The binder covers a largely helical surface of the bacterial DNA mimic protein DMP19 C-terminal domain-containing protein, where exposed aromatic side chains lie among charged and polar residues beside a short glycine loop.

Target sequence: MDKQEVAELVKVMEDEVNKGGFHQFFYNNAGDNTMEIIQALETIGALKMADIVKRAASMFPGGIPPKDRFVRQRILLANFPHAVAFESLNNEFFDYPDNLSSLVKRHLQQG

Starting minibinder, 87 residues: DLDLADFDLDDLDIDPDDFDPENRSSYFQAFAREIYRRASKSGGKISDDELHALLRKIRKLAKPVNDKEQFRKFYETVKRMMKLLFQ

Predicted structure:
């Protein structure tokens, strides 16, 4: 995974969760890349954020959100019809335990 | 002195008098959606770095907020910050 791809994956996740929490993140196309996003966060050293996303992903039956967006949306609405299910994890993200902007910049600057 | 009458957040459907500390991420999300909307309308005048810097500042200001009076002051501060960035 190249450095620009890592940066874009982190950016897309942060933007979706900022706007509508993990429910919106999993509902939209960014959720297709949940596992790649976890790997990107680990790559830049954002281990607290990676843990938050892992725990959100583990709430899906089978412990992994499906890559197919329509399958994932159906599961999401059937099991978590209200965004409140992710509220505790949304609050952990809101506390911003890793400075994603700094970590992405540092990663982009490394050879 | 900033004229806040020209900068209206009423579309956010946030009533500071209804503040519930258990909903802090929901209030942040409402501010974030408006900030992303205004940034997209700026035609690129607001960079992603500036947008995320604003969001980080809002998070820091929001952390100690635990009651309606603190939330009202925070809300007015966010309005001023957004007016300065998007005017």
């Amino acid at each position: 995974m190249d450095k620009q791809e890592v940066a874009e994956l982190v950016k897309v996740m942060e933007d979706e969760v900022n706007k509508g929490g993990f429910h919106q993140f999993f509902y939209n196309n960014a959720g297709d890349n949940t596992m790649e996003i976890i790997q990107a966060l680990e790559t830049i050293g954002a281990l607290k954020m990676a843990d938050i996303v892992k725990r959100a992903a583990s709430m899906f039956p089978g412990g992994i959100p499906p890559k197919d967006r329509f399958v994932r949306q159906r599961i999401l609405l059937a099991n978590f019809p209200h965004a409140v299910a992710f509220e505790s994890l949304n609050n952990e993200f809101f506390d911003y335990p890793d400075n994603l902007s700094s970590l992405v910049k540092r990663h982009l600057q490394q050879g | 002195d900033l004229d806040l009458a020209d900068f209206d957040l009423d579309d956010l459907d946030i009533d500071p008098d209804d503040f519930d500390p258990e909903n802090r991420s929901s209030y942040f999300q409402a501010f974030a959606r408006e900030i992303y909307r205004r940034a997209s309308k700026s035609g690129g005048k607001i960079s992603d770095d500036e947008l995320h810097a604003l969001l980080r500042k809002i998070r820091k200001l929001a952390k100690p907020v635990n009651d309606k009076e603190q939330f009202r002051k925070f809300y007015e501060t966010v309005k001023r910050m957004m007016k300065l960035l998007f005017q």

Binder helix 1 initially meets target D15, N18, K19 and G20 and extends to target E87, N90, N91 and F94. Binder helix 2 shares several of these partners and also reaches target K11, D95, Y96 and S101. All structures and binding changes described here are computed, not measured. Each candidate carries mutations in the binder, made on the best design so far and compared with it.

## Candidate 1: S25E and L55K

With S25E and L55K, predicted binding is greatly weakened relative to the starting design. Binder S25, in helix 1, hydrogen bonds to target E87 and N91, while binder L55, in helix 2, only grazes target N18. The variant cannot be placed reliably, so repulsion between the new glutamate and target E87 is only a possible cause. Neither mutation is kept.

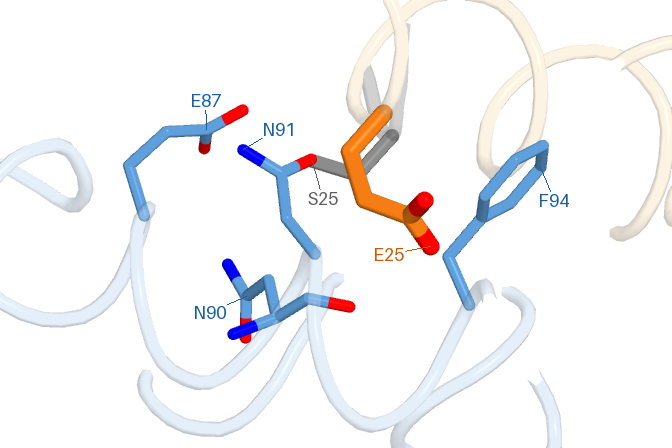
S25E overlaid on the earlier pose near target E87, N91 and F94, with the old side chain gray, the new one orange and target residues blue. Each close-up shows one of several predicted models, with close polar atoms joined by dashes; some don't hold up in repeat predictions, and the text doesn't count them.

## Candidate 2: D48E and R59K

The prediction for D48E and R59K is much poorer binding. In helix 2, binder D48 forms a salt bridge with target K11, and binder R59 hydrogen bonds to target N18 while lying against F94 and Y96. Both mutations preserve charge, yet no dependable complex emerges, suggesting that side-chain shape also matters. The starting design stands.

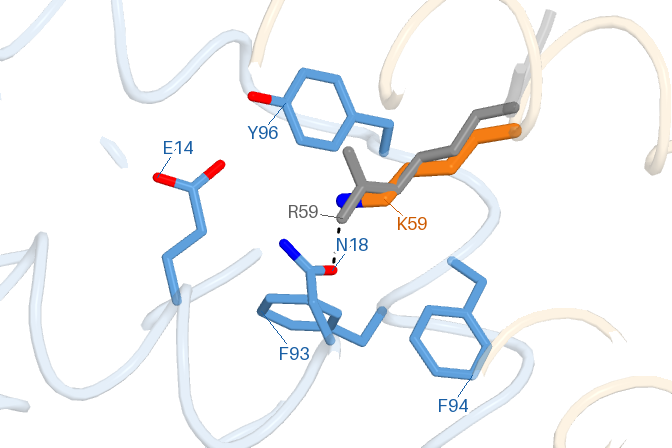
R59K beside target N18, F94 and Y96.

## Candidate 3: F28R and R59W

For the F28R and R59W variant, modelled binding strength grows. Binder F28 rests on target N18 and F94; its replacement keeps the F94 contact and hydrogen bonds to N18. Binder W59 gives up the arginine's contacts with target N18 and Y96, packs against N91, F94 and D95, and hydrogen bonds to D95. The mutations may be complementary, one taking over the bond to the target asparagine as the other supplies a broad ring.

Elsewhere, binder D49 gains bonds to target S101 and K105, while binder H52 and R56 lose hydrogen bonds to target D15 and S101, respectively. Both mutations are carried forward.

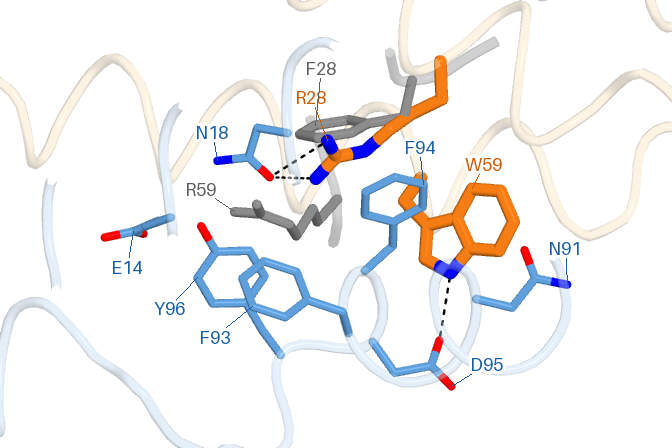
F28R and R59W among target N18, N91, F94 and D95.

## Candidate 4: I14L and S25E

I14L with S25E weakens predicted binding relative to the best design so far. Binder position 14, in a loop, makes no lasting target contact with either side chain. Binder E25 loses the serine's hydrogen bond to target E87 and only brushes N90 and F94, and binder R28 loses its bond to target N18. Glutamate plausibly fits poorly beside an acidic partner. The pair is dropped.

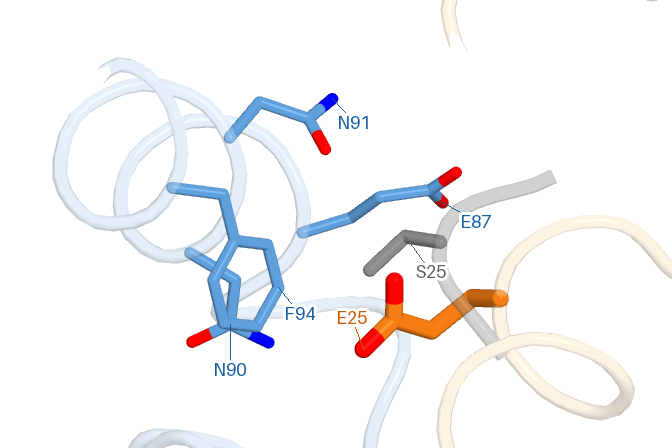
S25E near target E87, N90 and F94.

## Candidate 5: R28L and Q29K

The computed result for R28L and Q29K is far poorer binding. Before mutation, binder R28 hydrogen bonds to target N18, and binder Q29 to the backbone of target G21. Leucine cannot make a side-chain hydrogen bond, which may contribute, but the new contacts are uncertain. Neither change is retained.

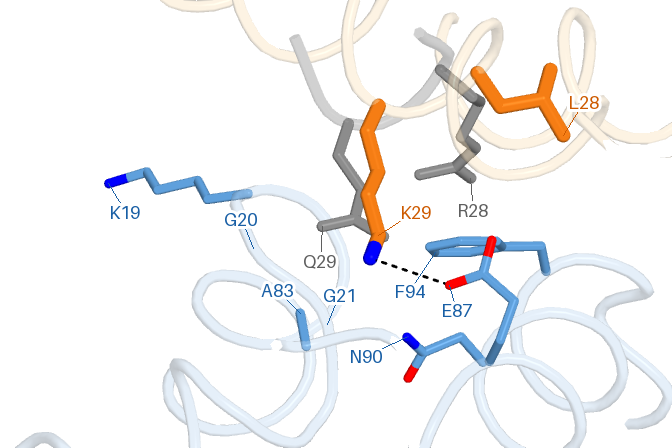
R28L and Q29K with target K19, G20, G21 and F94.

## Candidate 6: A32E and L55Y

With A32E and L55Y, expected binding strength shrinks sharply. Binder A32 sits just within reach of target N18 and K19, and binder L55 now rests against target N18. No reliable arrangement is found; the larger side chains may crowd that asparagine. Both are discarded.

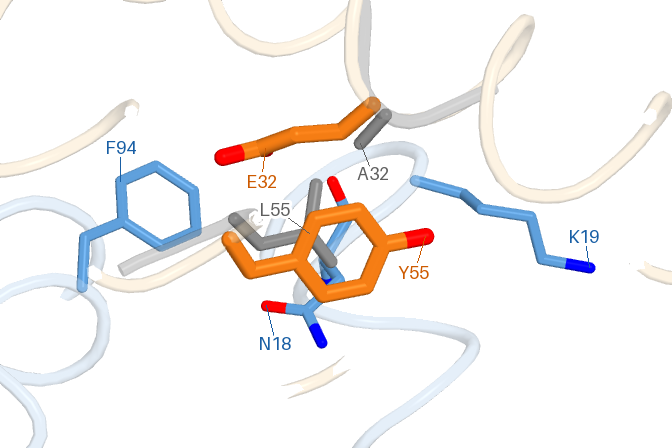
A32E and L55Y overlaid on the earlier pose near target N18, K19 and F94.

## Candidate 7: A32H and K63L

A32H and K63L leave modelled binding greatly weakened. Histidine adds bulk near target N18 and K19, and leucine removes the charge through which binder K63 pairs with target D95. Either could explain the lack of a well-defined complex. The best design so far is unchanged.

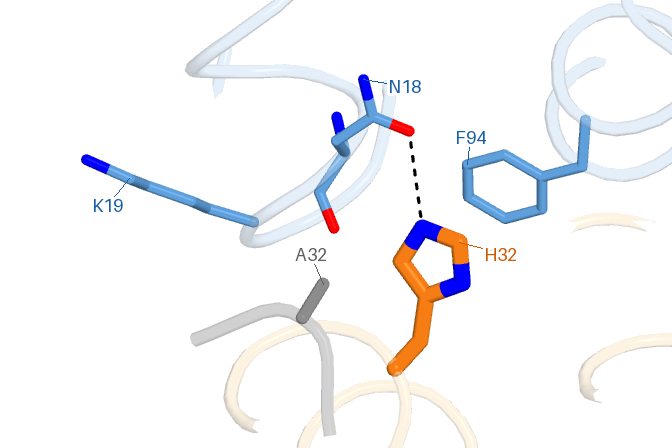
A32H beside target N18, K19 and F94.

## Candidate 8: S25F and A32L

For S25F and A32L, the prediction is much poorer binding. Both enlarge small residues on binder helix 1, and phenylalanine cannot reproduce the serine's hydrogen bond to target E87. The helix may need to approach closely, although there is no trustworthy structure to confirm this. Neither mutation advances.

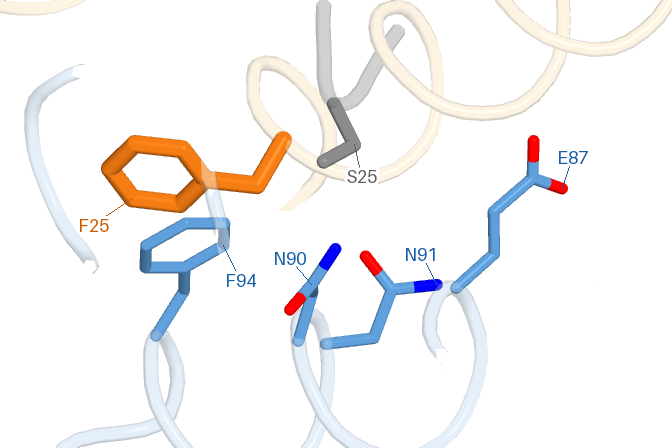
S25F near target E87, N90, N91 and F94.

## Candidate 9: R33K and D49K

In the R33K and D49K variant, computed binding strength falls steeply. Binder K33 still lies against target K19 but lacks the arginine's hydrogen bond to its backbone. Binder K49 loses the aspartate's hydrogen bond to target S101 and salt bridge with target K105, which it may now repel. Both helices thus lose polar contacts, and the pair is set aside.

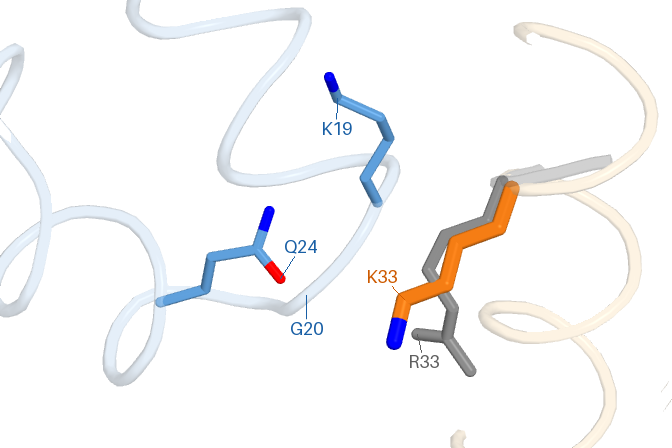
R33K with target K19, G20 and Q24.

## Candidate 10: W59A and K63Y

W59A with K63Y greatly weakens predicted binding. Alanine removes the binder ring that covers target N91, F94 and D95, and tyrosine cannot form the lysine's salt bridge with target D95. The variant has no credible placement, consistent with this stretch of helix 2 acting as an anchor. Binder W59 and K63 remain.

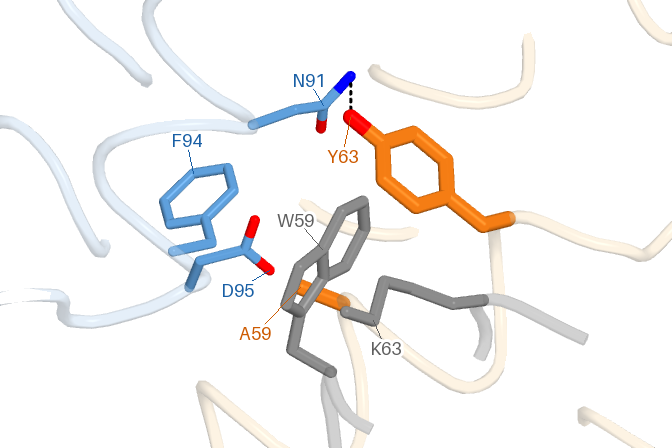
W59A and K63Y beside target N91, F94 and D95.

## Candidate 11: R28Y and Q29G

The modelled outcome of R28Y and Q29G is poorer binding. Binder Y28 keeps the contact with target F94 but not the hydrogen bond to N18. Binder G29 gives up the glutamine's packing and its bond to the target G21 backbone. Aromatic contact apparently does not offset these losses, and neither mutation is kept.

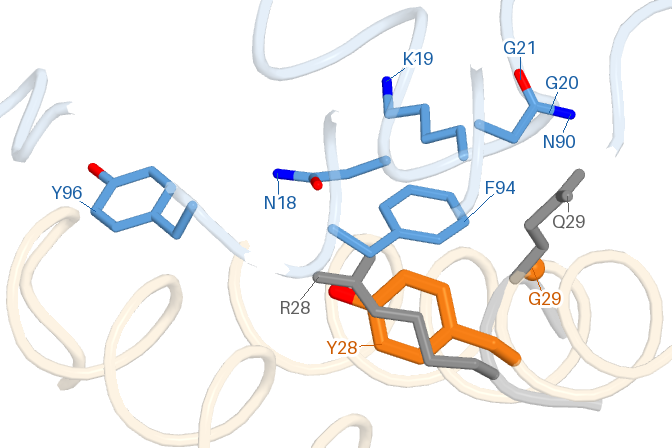
R28Y and Q29G among target N18, K19, G21 and F94.

## Candidate 12: Y36R and L55I

For Y36R and L55I, predicted binding strength shrinks markedly. Binder Y36 hydrogen bonds to target D15 and N18 and lies along K19, while binder L55 also touches target N18. The new contacts cannot be assigned with confidence. Arginine may substitute poorly for the ring, or isoleucine's branching may disturb packing. Both are dropped.

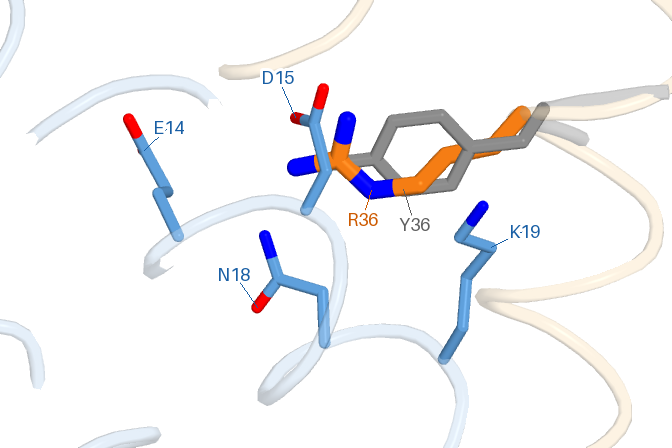
Y36R overlaid on the earlier pose near target D15, N18 and K19.

## Candidate 13: Q29N and D48E

With Q29N and D48E, computed binding is weakened relative to the best design so far. Binder E48 preserves the salt bridge with target K11. Binder N29 only skims target K19, G20 and F94 and loses the bond to the G21 backbone, suggesting that the shorter amide lacks reach. The pair is not retained.

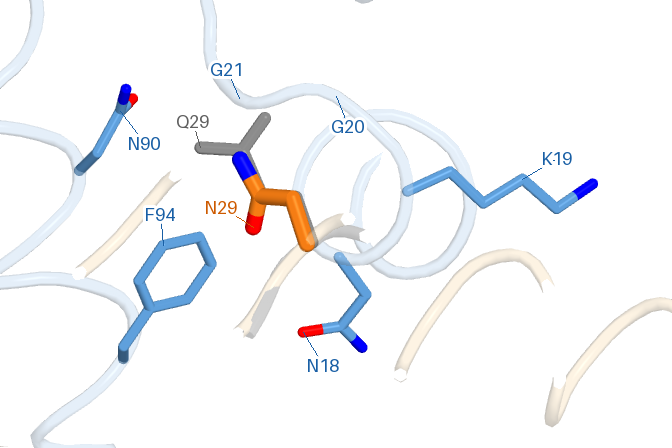
Q29N beside target K19, G20, G21 and F94.

## Candidate 14: S25Y and A32P

The expected result of S25Y and A32P is far poorer binding. Tyrosine puts a large ring where binder S25 meets target E87 and F94, and proline may distort binder helix 1 near target N18. No reliable complex is available to distinguish these explanations, and neither change advances.

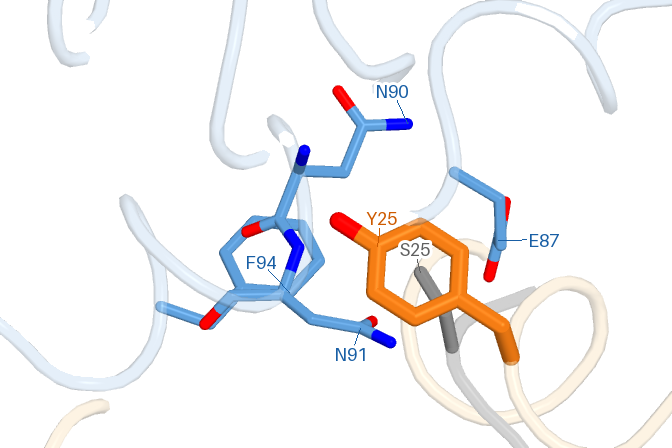
S25Y overlaid on the earlier pose near target E87, N91 and F94.

## Candidate 15: S25V and K63R

In the S25V and K63R variant, modelled binding strength drops sharply. The binder shifts, with its V25 touching target A83 in place of E87 and F94. Binder R63 keeps the salt bridge with target D95 and adds hydrogen bonding to N91, but binder R28 loses target N18 and F94. The local gains appear not to repay the displacement, and both mutations are discarded.

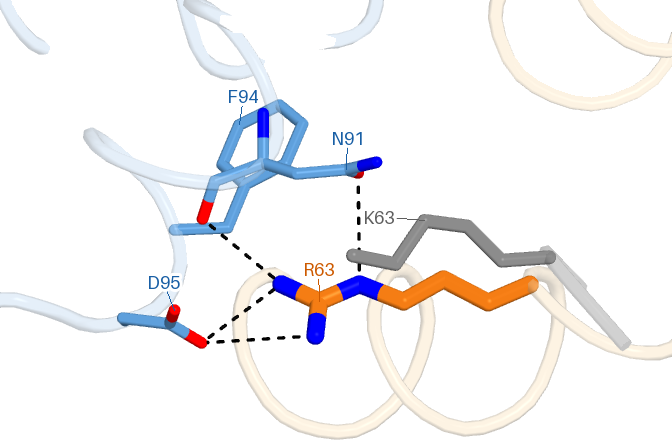
K63R near target N91, F94 and D95, with the old binder overlaid on the new pose.

## Candidate 16: Q29R and H52Q

Q29R with H52Q improves predicted binding relative to the best design so far. Binder R29 still packs against target K19, G20 and F94, and exchanges the bond to the G21 backbone for a salt bridge with target E87. Binder H52 hydrogen bonds to target E14 and S101; the glutamine instead rests on target Y96 and N99 and bonds to N99 and the backbone of L100 and S101. Either mutation or both may supply the gain, and both are kept.

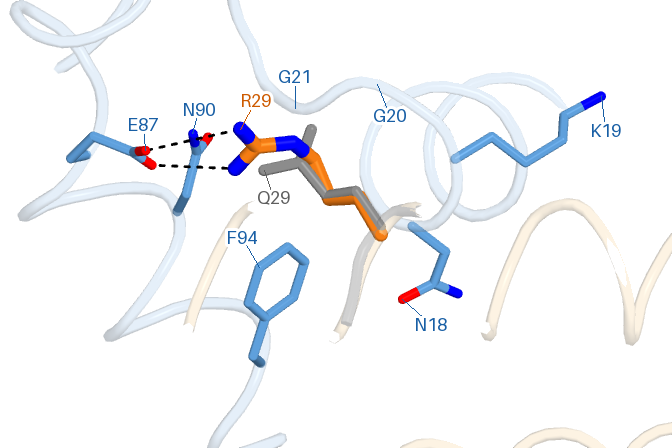
Q29R with target K19, G20, E87 and F94.

## The resulting design and the target's preferences

The best design overall is candidate 16, which carries F28R, Q29R, H52Q and R59W and is predicted to bind far better than the starting design.

Final sequence: DLDLADFDLDDLDIDPDDFDPENRSSYRRAFAREIYRRASKSGGKISDDELQALLRKIWKLAKPVNDKEQFRKFYETVKRMMKLLFQ

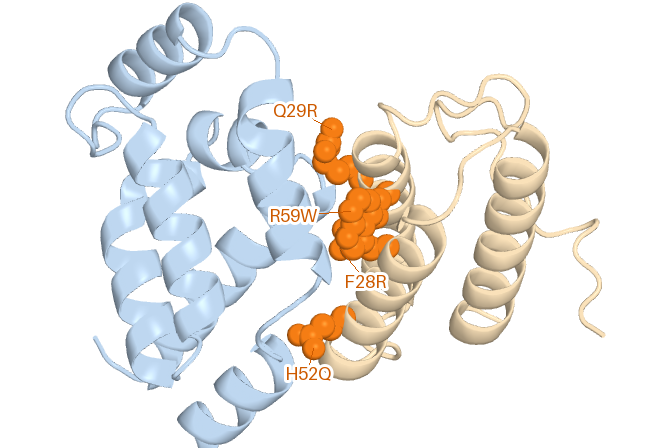
The whole final complex, with the target pale blue, the binder pale orange and side chains that differ from the start as orange spheres.

The predictions favor a binder that surrounds target N18 and F94 with side chains able both to pack and to make polar bonds. On helix 1, this means arginine at 28 for target N18 and F94, arginine at 29 reaching target E87, arginine at 33 for the target K19 backbone, and tyrosine at 36 for target D15 and N18. Binder positions 25 and 32 appear best left small, as serine and alanine.

On helix 2, the predictions favor tryptophan at 59 over target F94 and D95, leucine at 55 beside target N18, and glutamine at 52 along target N99 to S101. Binder D48, D49 and K63 supply charges complementary to target K11, K105 and D95, respectively.

Because the mutations come in pairs, these preferences for single positions are inferences. The predictions argue against bulk at binder positions 25 and 32, shortening at 29, loss of the ring at 36 or 59, and charge reversal at 49. They also caution against assuming that a substitution is harmless because it preserves charge.